Student: The target is a bacterial rhodanese domain-containing protein: MNPNQLIYAGNLTPKETWERLQDDPSAVLIDVRTPEEWAYVGVPDITSLGRACMFVPWLSYPTMAINKDFVAQVLKTAKPRSNDTTILFICRSGYRSAFAAHALTEMGYSNCYNVAFGFEGDLDSQKRRGTINGWKISGLPWVQS

The starting minibinder is: MSEREKLKRKAFVKLLSKIDNIIQMYFGENGLLDIEVVKENLEEFIKDIEEVASLKKFILEED

Structure prediction before any mutation:
Amino acid sequence: MNPNQLIYAGNLTPKETWERLQDDPSAVLIDVRTPEEWAYVGVPDITSLGRACMFVPWLSYPTMAINKDFVAQVLKTAKPRSNDTTILFICRSGYRSAFAAHALTEMGYSNCYNVAFGFEGDLDSQKRRGTINGWKISGLPWVQS
Amino acid sequence: MSEREKLKRKAFVKLLSKIDNIIQMYFGENGLLDIEVVKENLEEFIKDIEEVASLKKFILEED
């Protein structure tokens, strides 16, 4: 399935995502990258909003196979109160997280969003990330282990 | 975790990064390969595909 065929509530920039998390205490943020990316790149930090970012990988090491338990793991971790609870998905640049948002939408969760540009953002003209958009360049809190 | 396994895990991050770069550089908004961009950058495209293949081979090697 290509990205144009994906169905979910919409795309929000990192700053719009932060505002949504501020305005809706029941909203959750889910990072769908891999444990390797969390360890080596860093992760969003939303603890100042009274919540923690949650982590459920969309693709599995080592084969890059889709995590067949993804939906079950999201529901077990996030425990949304209703099928219109806001669930925001973030990945590296917005690609994987669009598929994640679609997967939950197919299961009847009507308020799933993709974080546009993701954690690291798009490549710039010199093929570097973190320079034009994304969570990190937006000045939002994040931590690295 | 062994040193070799740590190297494979770091290579996995690089593999994911390279694939994201290929998608951004060579695929249109509709998710289809943009043949004109590939033609204009053919040597780089081939090099990128070869690197993806090499990374996958290393990661999937048995110890």

Tutor: Every structure and effect here comes from computational prediction, with no experimental confirmation.

Student: Do Glu5 to Asp and Ser17 to Arg help or hurt binding?

Tutor: They help, in the prediction, and this candidate becomes the reference for comparison. Both sit in the binder's first helix. Position 5 loses its hydrogen bond to target Tyr61, while the long Arg17 lies against target Arg92, replacing serine's hydrogen bond. Binder Val13 also reaches target Tyr40, and the backbone of binder Leu16 bonds to Arg92. The closer fit may outweigh the lost bonds.

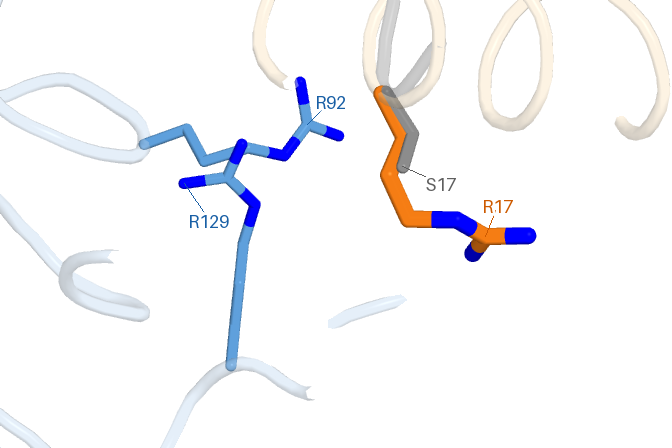
Ser17 to Arg beside target Arg92 and Arg129, with the old side chain gray, the new one orange and target residues blue. Only one of the repeated predictions is pictured each time, with dashes for its possible hydrogen bonds; the text goes by what most predictions agree on, which may be fewer bonds.

Student: Would Phe12 to Val with Val13 to His change binding?

Tutor: Yes, it is predicted to be far weaker, with no reliable placement of the binder. In the reference, Phe12 rests against target Thr34, Glu36, Tyr61, Pro62 and Met64, and Val13 against Glu36, Glu37 and Tyr40. Valine probably underfills the ring's space, and histidine may crowd its neighbors.

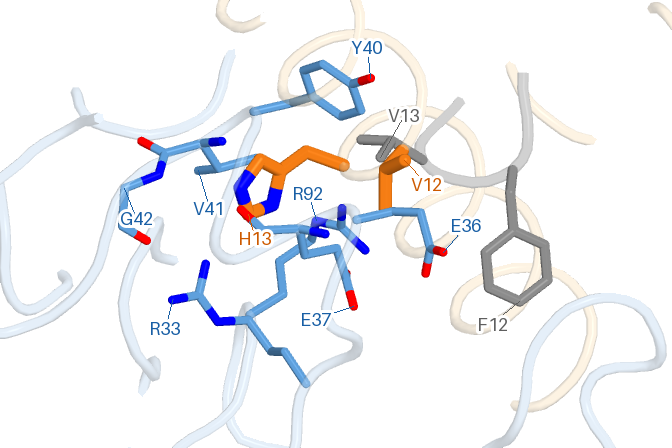
Phe12 to Val and Val13 to His, overlaid on the reference pose near target Glu36, Glu37 and Tyr40.

Student: Gain, loss or no change from Met25 to Ile and Asp34 to Asn?

Tutor: A predicted gain, so both mutations carry forward. Met25 touches target Leu123 and Lys127, whereas Ile25 keeps only Leu123, a natural hydrophobic partner. Binder loop position 34 has no lasting contact either way, and Val13 loses target Tyr40. The contacts don't explain the improvement.

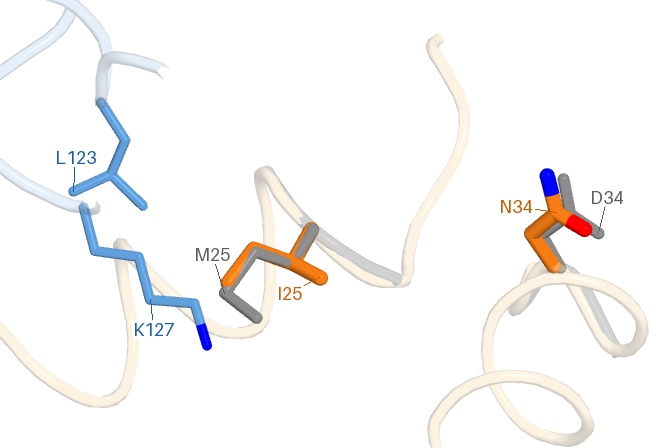
Met25 to Ile and Asp34 to Asn, shown with target Leu123 and Lys127.

Student: Will the target be bound less tightly after Arg17 to Asp, Asn21 to Asp, Gln24 to Glu and Ile25 to Arg?

Tutor: Yes, less tightly in the model. Asp17 forms salt bridges with target Arg92 and Arg129, but gives up the one Arg17 now makes with Glu120. Asp21 stays on target Leu123 without asparagine's hydrogen bond to Arg129. Glu24 pairs with Arg129, yet loses glutamine's bond to the Leu123 backbone and sits near negative Asp122. Arg25 leaves Leu123 and approaches positive Lys127. Repulsion and lost packing plausibly outweigh the new bridges.

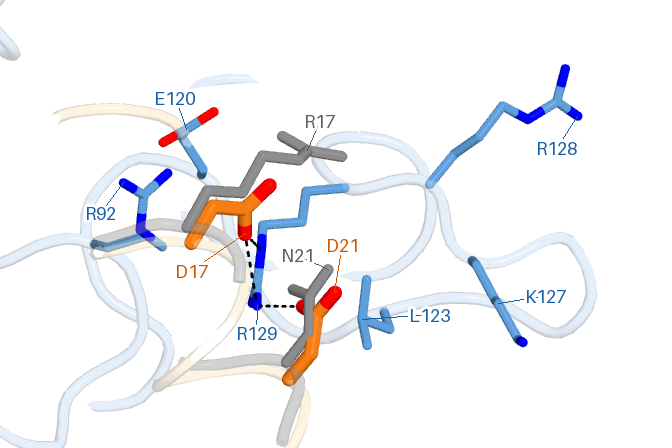
Arg17 to Asp and Asn21 to Asp among target Arg92, Glu120, Leu123 and Arg129.

Student: If built, would Phe12 to Pro with Glu29 to Gln beat the reference?

Tutor: Probably not; it is predicted to fall far short, with no dependable pose. Glu29, in a binder loop, only grazes target Pro3 and Asn4. Proline is the likelier culprit, since it removes the buried ring and tends to break helices.

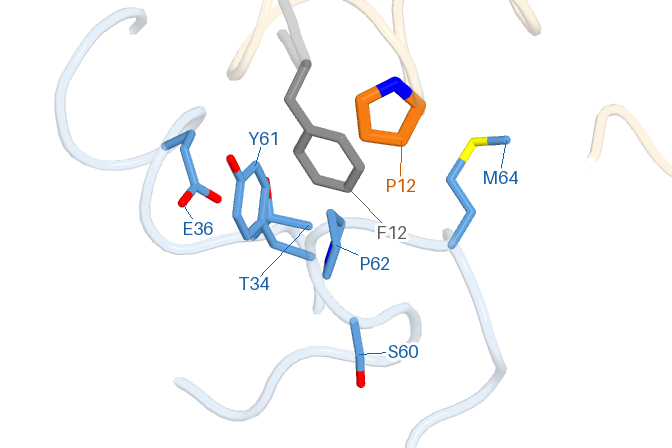
Phe12 to Pro, overlaid on the reference pose near target Tyr61, Pro62 and Met64.

Student: With Lys10 to Trp and Leu60 to Ile, would the binder hold on more firmly?

Tutor: No, far less firmly, as modelled. Trp10 lies on target Tyr40, as lysine does. In the binder's third helix, Ile60 only brushes target Pro62, where leucine sits snugly, and Lys56 loses target Met64. Isoleucine's different branching may loosen that end, though these modest shifts hardly explain so large a drop.

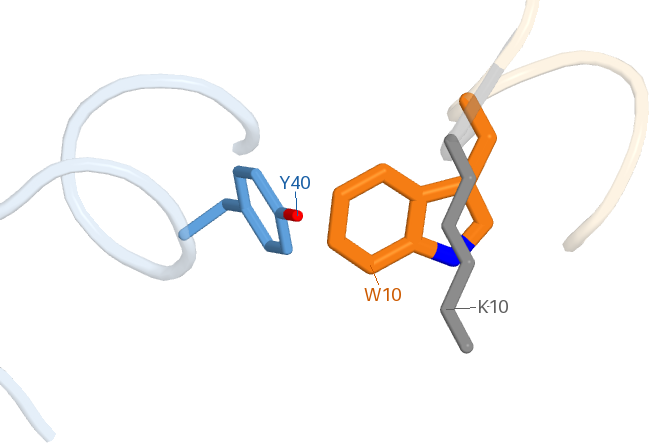
Lys10 to Trp beside target Tyr40.

Student: Do Arg9 to Trp and Phe12 to Leu help or hurt?

Tutor: They hurt the predicted binding badly, leaving the pose uncertain. Binder Arg9 lies against target Tyr61 and forms a salt bridge with Glu36, which tryptophan cannot make. Leucine keeps position 12 hydrophobic but lacks the flat ring. Either loss could be responsible.

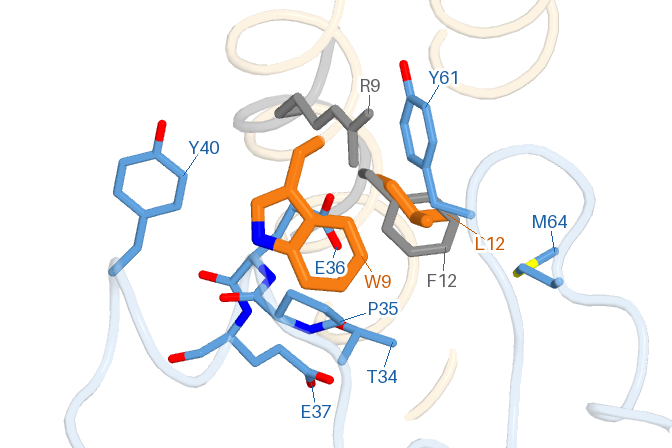
Phe12 to Leu and Arg9 to Trp, overlaid on the reference pose near target Glu36, Tyr61 and Met64.

Student: Would Arg9 to Lys, Phe12 to Trp, Asn30 to Leu and Leu60 to Ile make any difference?

Tutor: Yes, the model gives far weaker binding and no trustworthy arrangement. Lysine keeps the charge and tryptophan the aromatic character, so shape may matter around target Glu36 and Tyr61. However, Ile60 also appears in an earlier large loss, and binder Asn30, which skims the target's N-terminus, changes too.

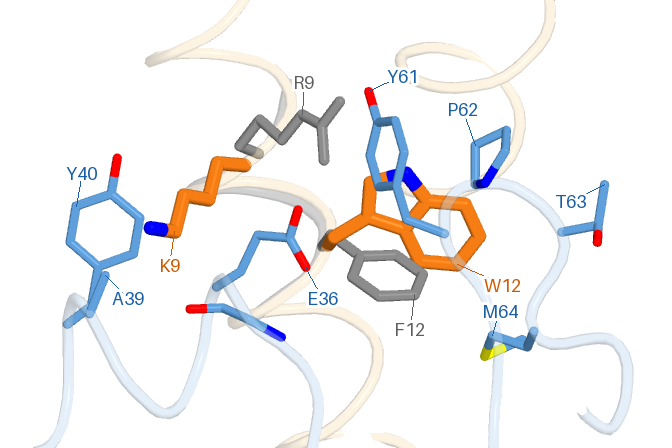
Phe12 to Trp and Arg9 to Lys, overlaid on the reference pose near target Glu36, Tyr61 and Pro62.

Student: Gain, loss or no change from Arg17 to Phe and Asn30 to Thr?

Tutor: A large predicted loss. Phe17 touches target Glu37 and Arg92 but cannot bridge to Glu120, while Thr30 stays peripheral. Binder Val13 and Leu16 lose Glu37, and Asp20 stops packing on Arg92, although it and Gln24 gain bonds to target Arg129. The ring may disturb how the helix sits on this charged surface.

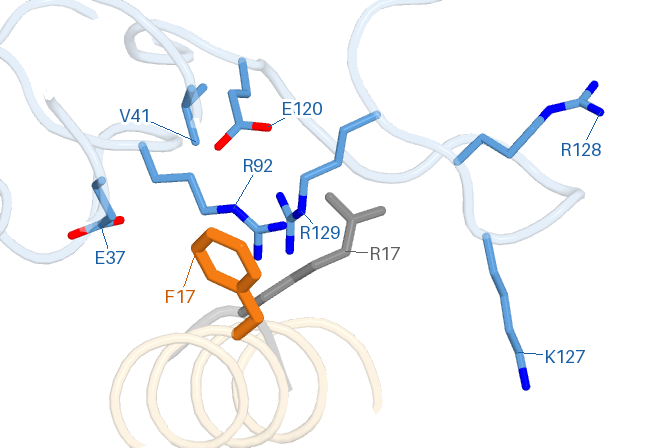
Arg17 to Phe among target Glu37, Arg92 and Glu120.

Student: Is the target bound less tightly after Arg9 to Glu, Leu15 to Glu, Gln24 to Glu and Asn30 to His?

Tutor: Yes, far less tightly by prediction, and no clear pose emerges. Judging from the reference, the new glutamates would face poor partners: target Glu36 at position 9, hydrophobic Met64 at 15, and Asp122 at 24.

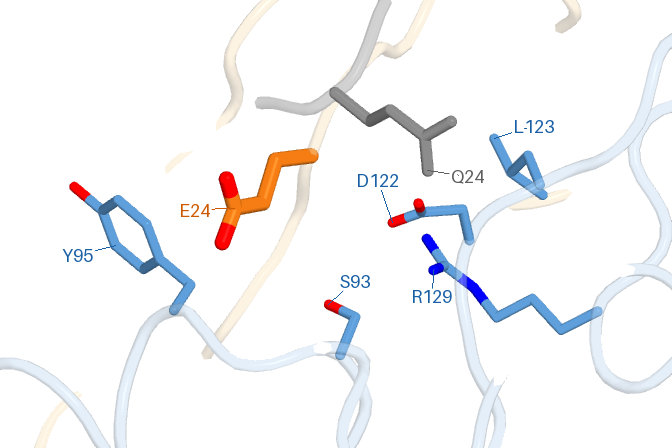
Gln24 to Glu, overlaid on the reference pose near target Asp122, Leu123 and Arg129.

Student: Would a candidate with Phe12 to His, Ile23 to Trp, Ile25 to Val and Glu29 to Asp beat the reference?

Tutor: Probably not; its computed binding is far worse and its placement unreliable. Histidine brings polarity to a largely hydrophobic site. Tryptophan may be too bulky where Ile23 meets target Tyr95, and valine offers target Leu123 less surface.

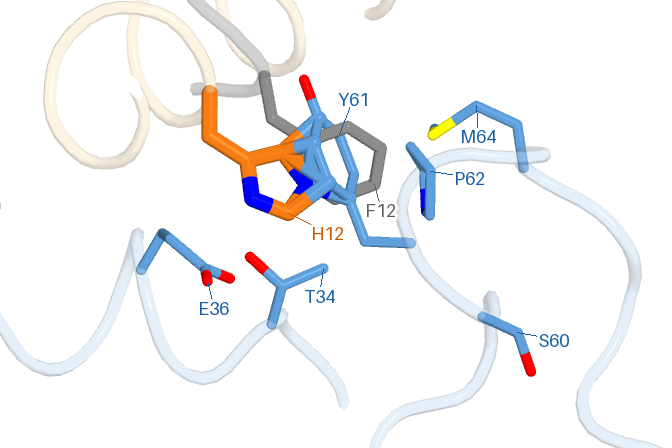
Phe12 to His near target Thr34, Tyr61, Pro62 and Met64.

Student: With Asp20 to Asn and Asn30 to Ser, is the hold firmer?

Tutor: No, it is expected to be far looser, without a convincing pose. Binder Asp20 forms salt bridges with target Arg92 and Arg96, and asparagine has similar size but no charge. Since position 30 is marginal, the missing charge is the likely cause.

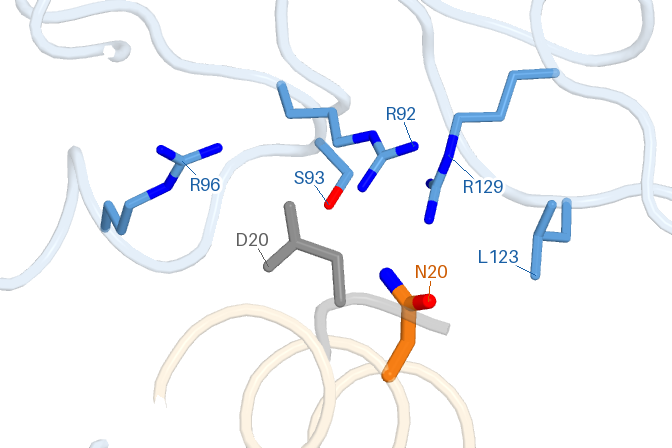
Asp20 to Asn beside target Arg92 and Arg96.

Student: Do Arg9 to Glu, Ile23 to Val, Gln24 to Tyr and Lys56 to Met help or hurt?

Tutor: They hurt greatly in the model, which cannot place the binder with confidence. Glu9 would again face target Glu36, Val23 offers less to Tyr95, and Tyr24 lacks the amide that bonds to the Leu123 backbone. Any benefit of methionine beside target Met64 is hidden.

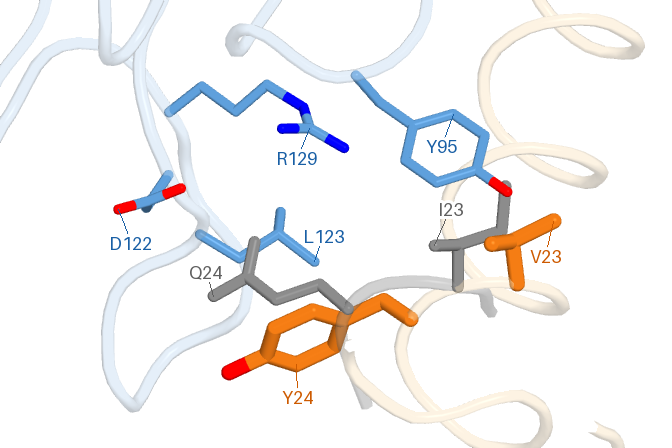
Gln24 to Tyr and Ile23 to Val near target Tyr95, Asp122 and Leu123.

Student: Would Leu16 to Asn, Arg17 to Ser, Asp20 to Asn and Glu29 to Leu alter binding?

Tutor: Yes, predicted binding is far weaker, with no settled pose. Binder Leu16 nestles against target Thr34, Glu37 and Met64, where asparagine probably packs poorly. Ser17 and Asn20 also remove the charges that pair with target Glu120, Arg92 and Arg96.

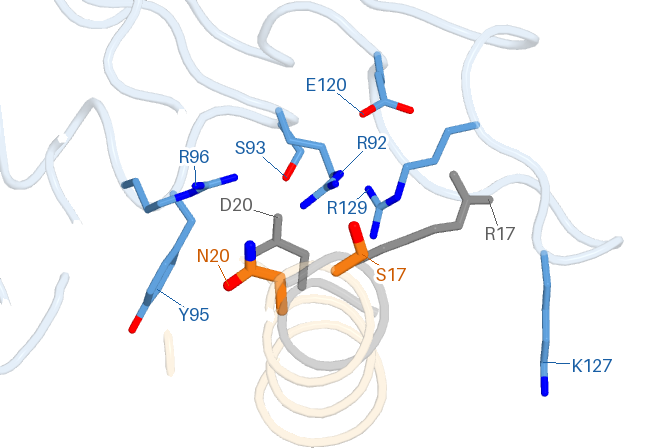
Arg17 to Ser and Asp20 to Asn, overlaid on the reference pose near target Arg92, Arg96 and Glu120.

Student: Gain, loss or no change from Asn21 to Asp, Glu29 to Lys, Asn30 to Gly and Lys39 to Ser?

Tutor: A predicted gain, making this the new reference. Asp21 stays on target Leu123 and turns a hydrogen bond with Arg129 into a salt bridge. Binder Asp20 adds a backbone bond to Arg129, while Arg17 loses its bridge to target Glu120. Positions 29 and 30 remain marginal, and 39, in the second helix, has no steady contact. Asp21 is a plausible contributor, but it also appears in an earlier loss without this bridge, so context probably matters.

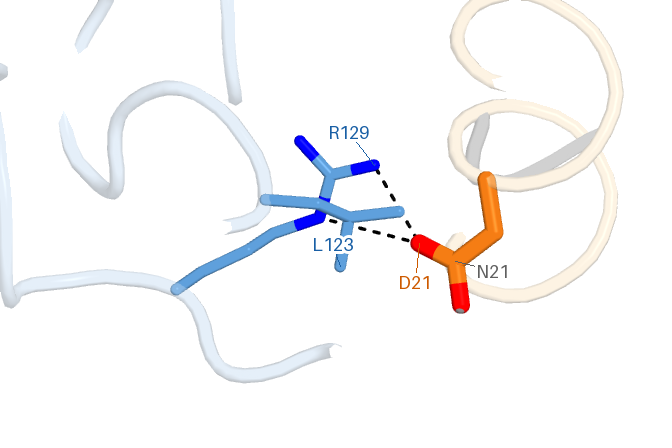
Asn21 to Asp beside target Leu123 and Arg129.

Student: Will binding be less tight after Asp5 to Glu and Ile35 to Val?

Tutor: No, about equally tight as computed, so the reference stays. The longer Glu5 regains the hydrogen bond to target Tyr61, which aspartate only grazes. Binder position 35 has no stable contact before or after.

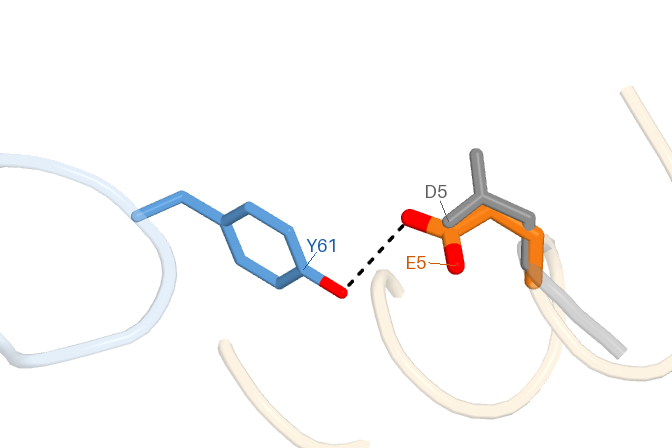
Asp5 to Glu beside target Tyr61.

Student: Would Asp5 to Glu with Glu61 to Ser beat the reference?

Tutor: Probably not; they are predicted to be even. The bond to target Tyr61 returns again, while binder position 61 stays out of steady contact. That bond seems worth little, which suggests Arg17 drives the first candidate's gain.

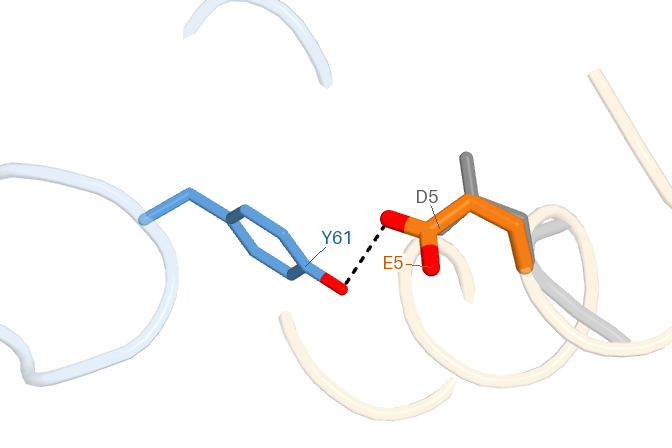
Asp5 to Glu next to target Tyr61.

Student: Which design is best overall?

Tutor: The current reference, predicted to bind far better than the start, carries Asp5, Arg17, Asp21, Ile25, Lys29, Gly30, Asn34 and Ser39: MSERDKLKRKAFVKLLRKIDDIIQIYFGKGGLLNIEVVSENLEEFIKDIEEVASLKKFILEED

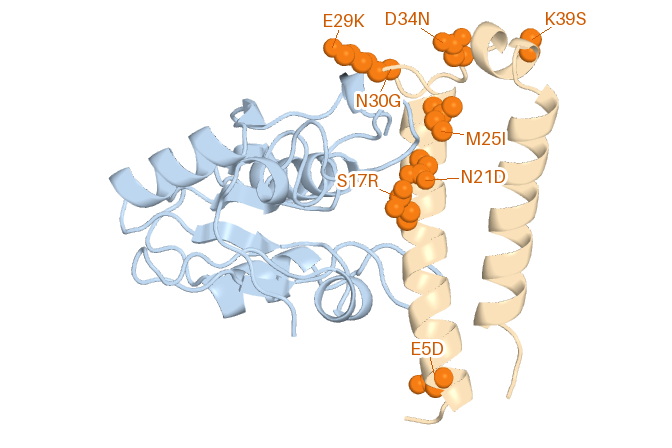
The final complex, with the target pale blue, the binder pale orange and side chains that differ from the start as orange spheres.

Student: What does this target want from a binder?

Tutor: The predictions favor a first helix pairing hydrophobic fit with well-placed charges. Keep Phe12, Leu15, Leu16 and Ile19 around target Met64, with Ile59 and Leu60 of the third helix on Pro62. Ile23 suits target Tyr95, and Ile25 suits Leu123. Use Arg9 against target Glu36, Arg17 along Arg92, Asp20 against Arg92 and Arg96, Asp21 against Arg129, and neutral Gln24 at the Leu123 backbone.

Avoid replacing Phe12, neutralizing Asp20, adding bulky rings at 10 or 17, or putting like charges near target Glu36, Asp122 or Lys127. These mutations all come in combinations, so each individual preference remains an inference.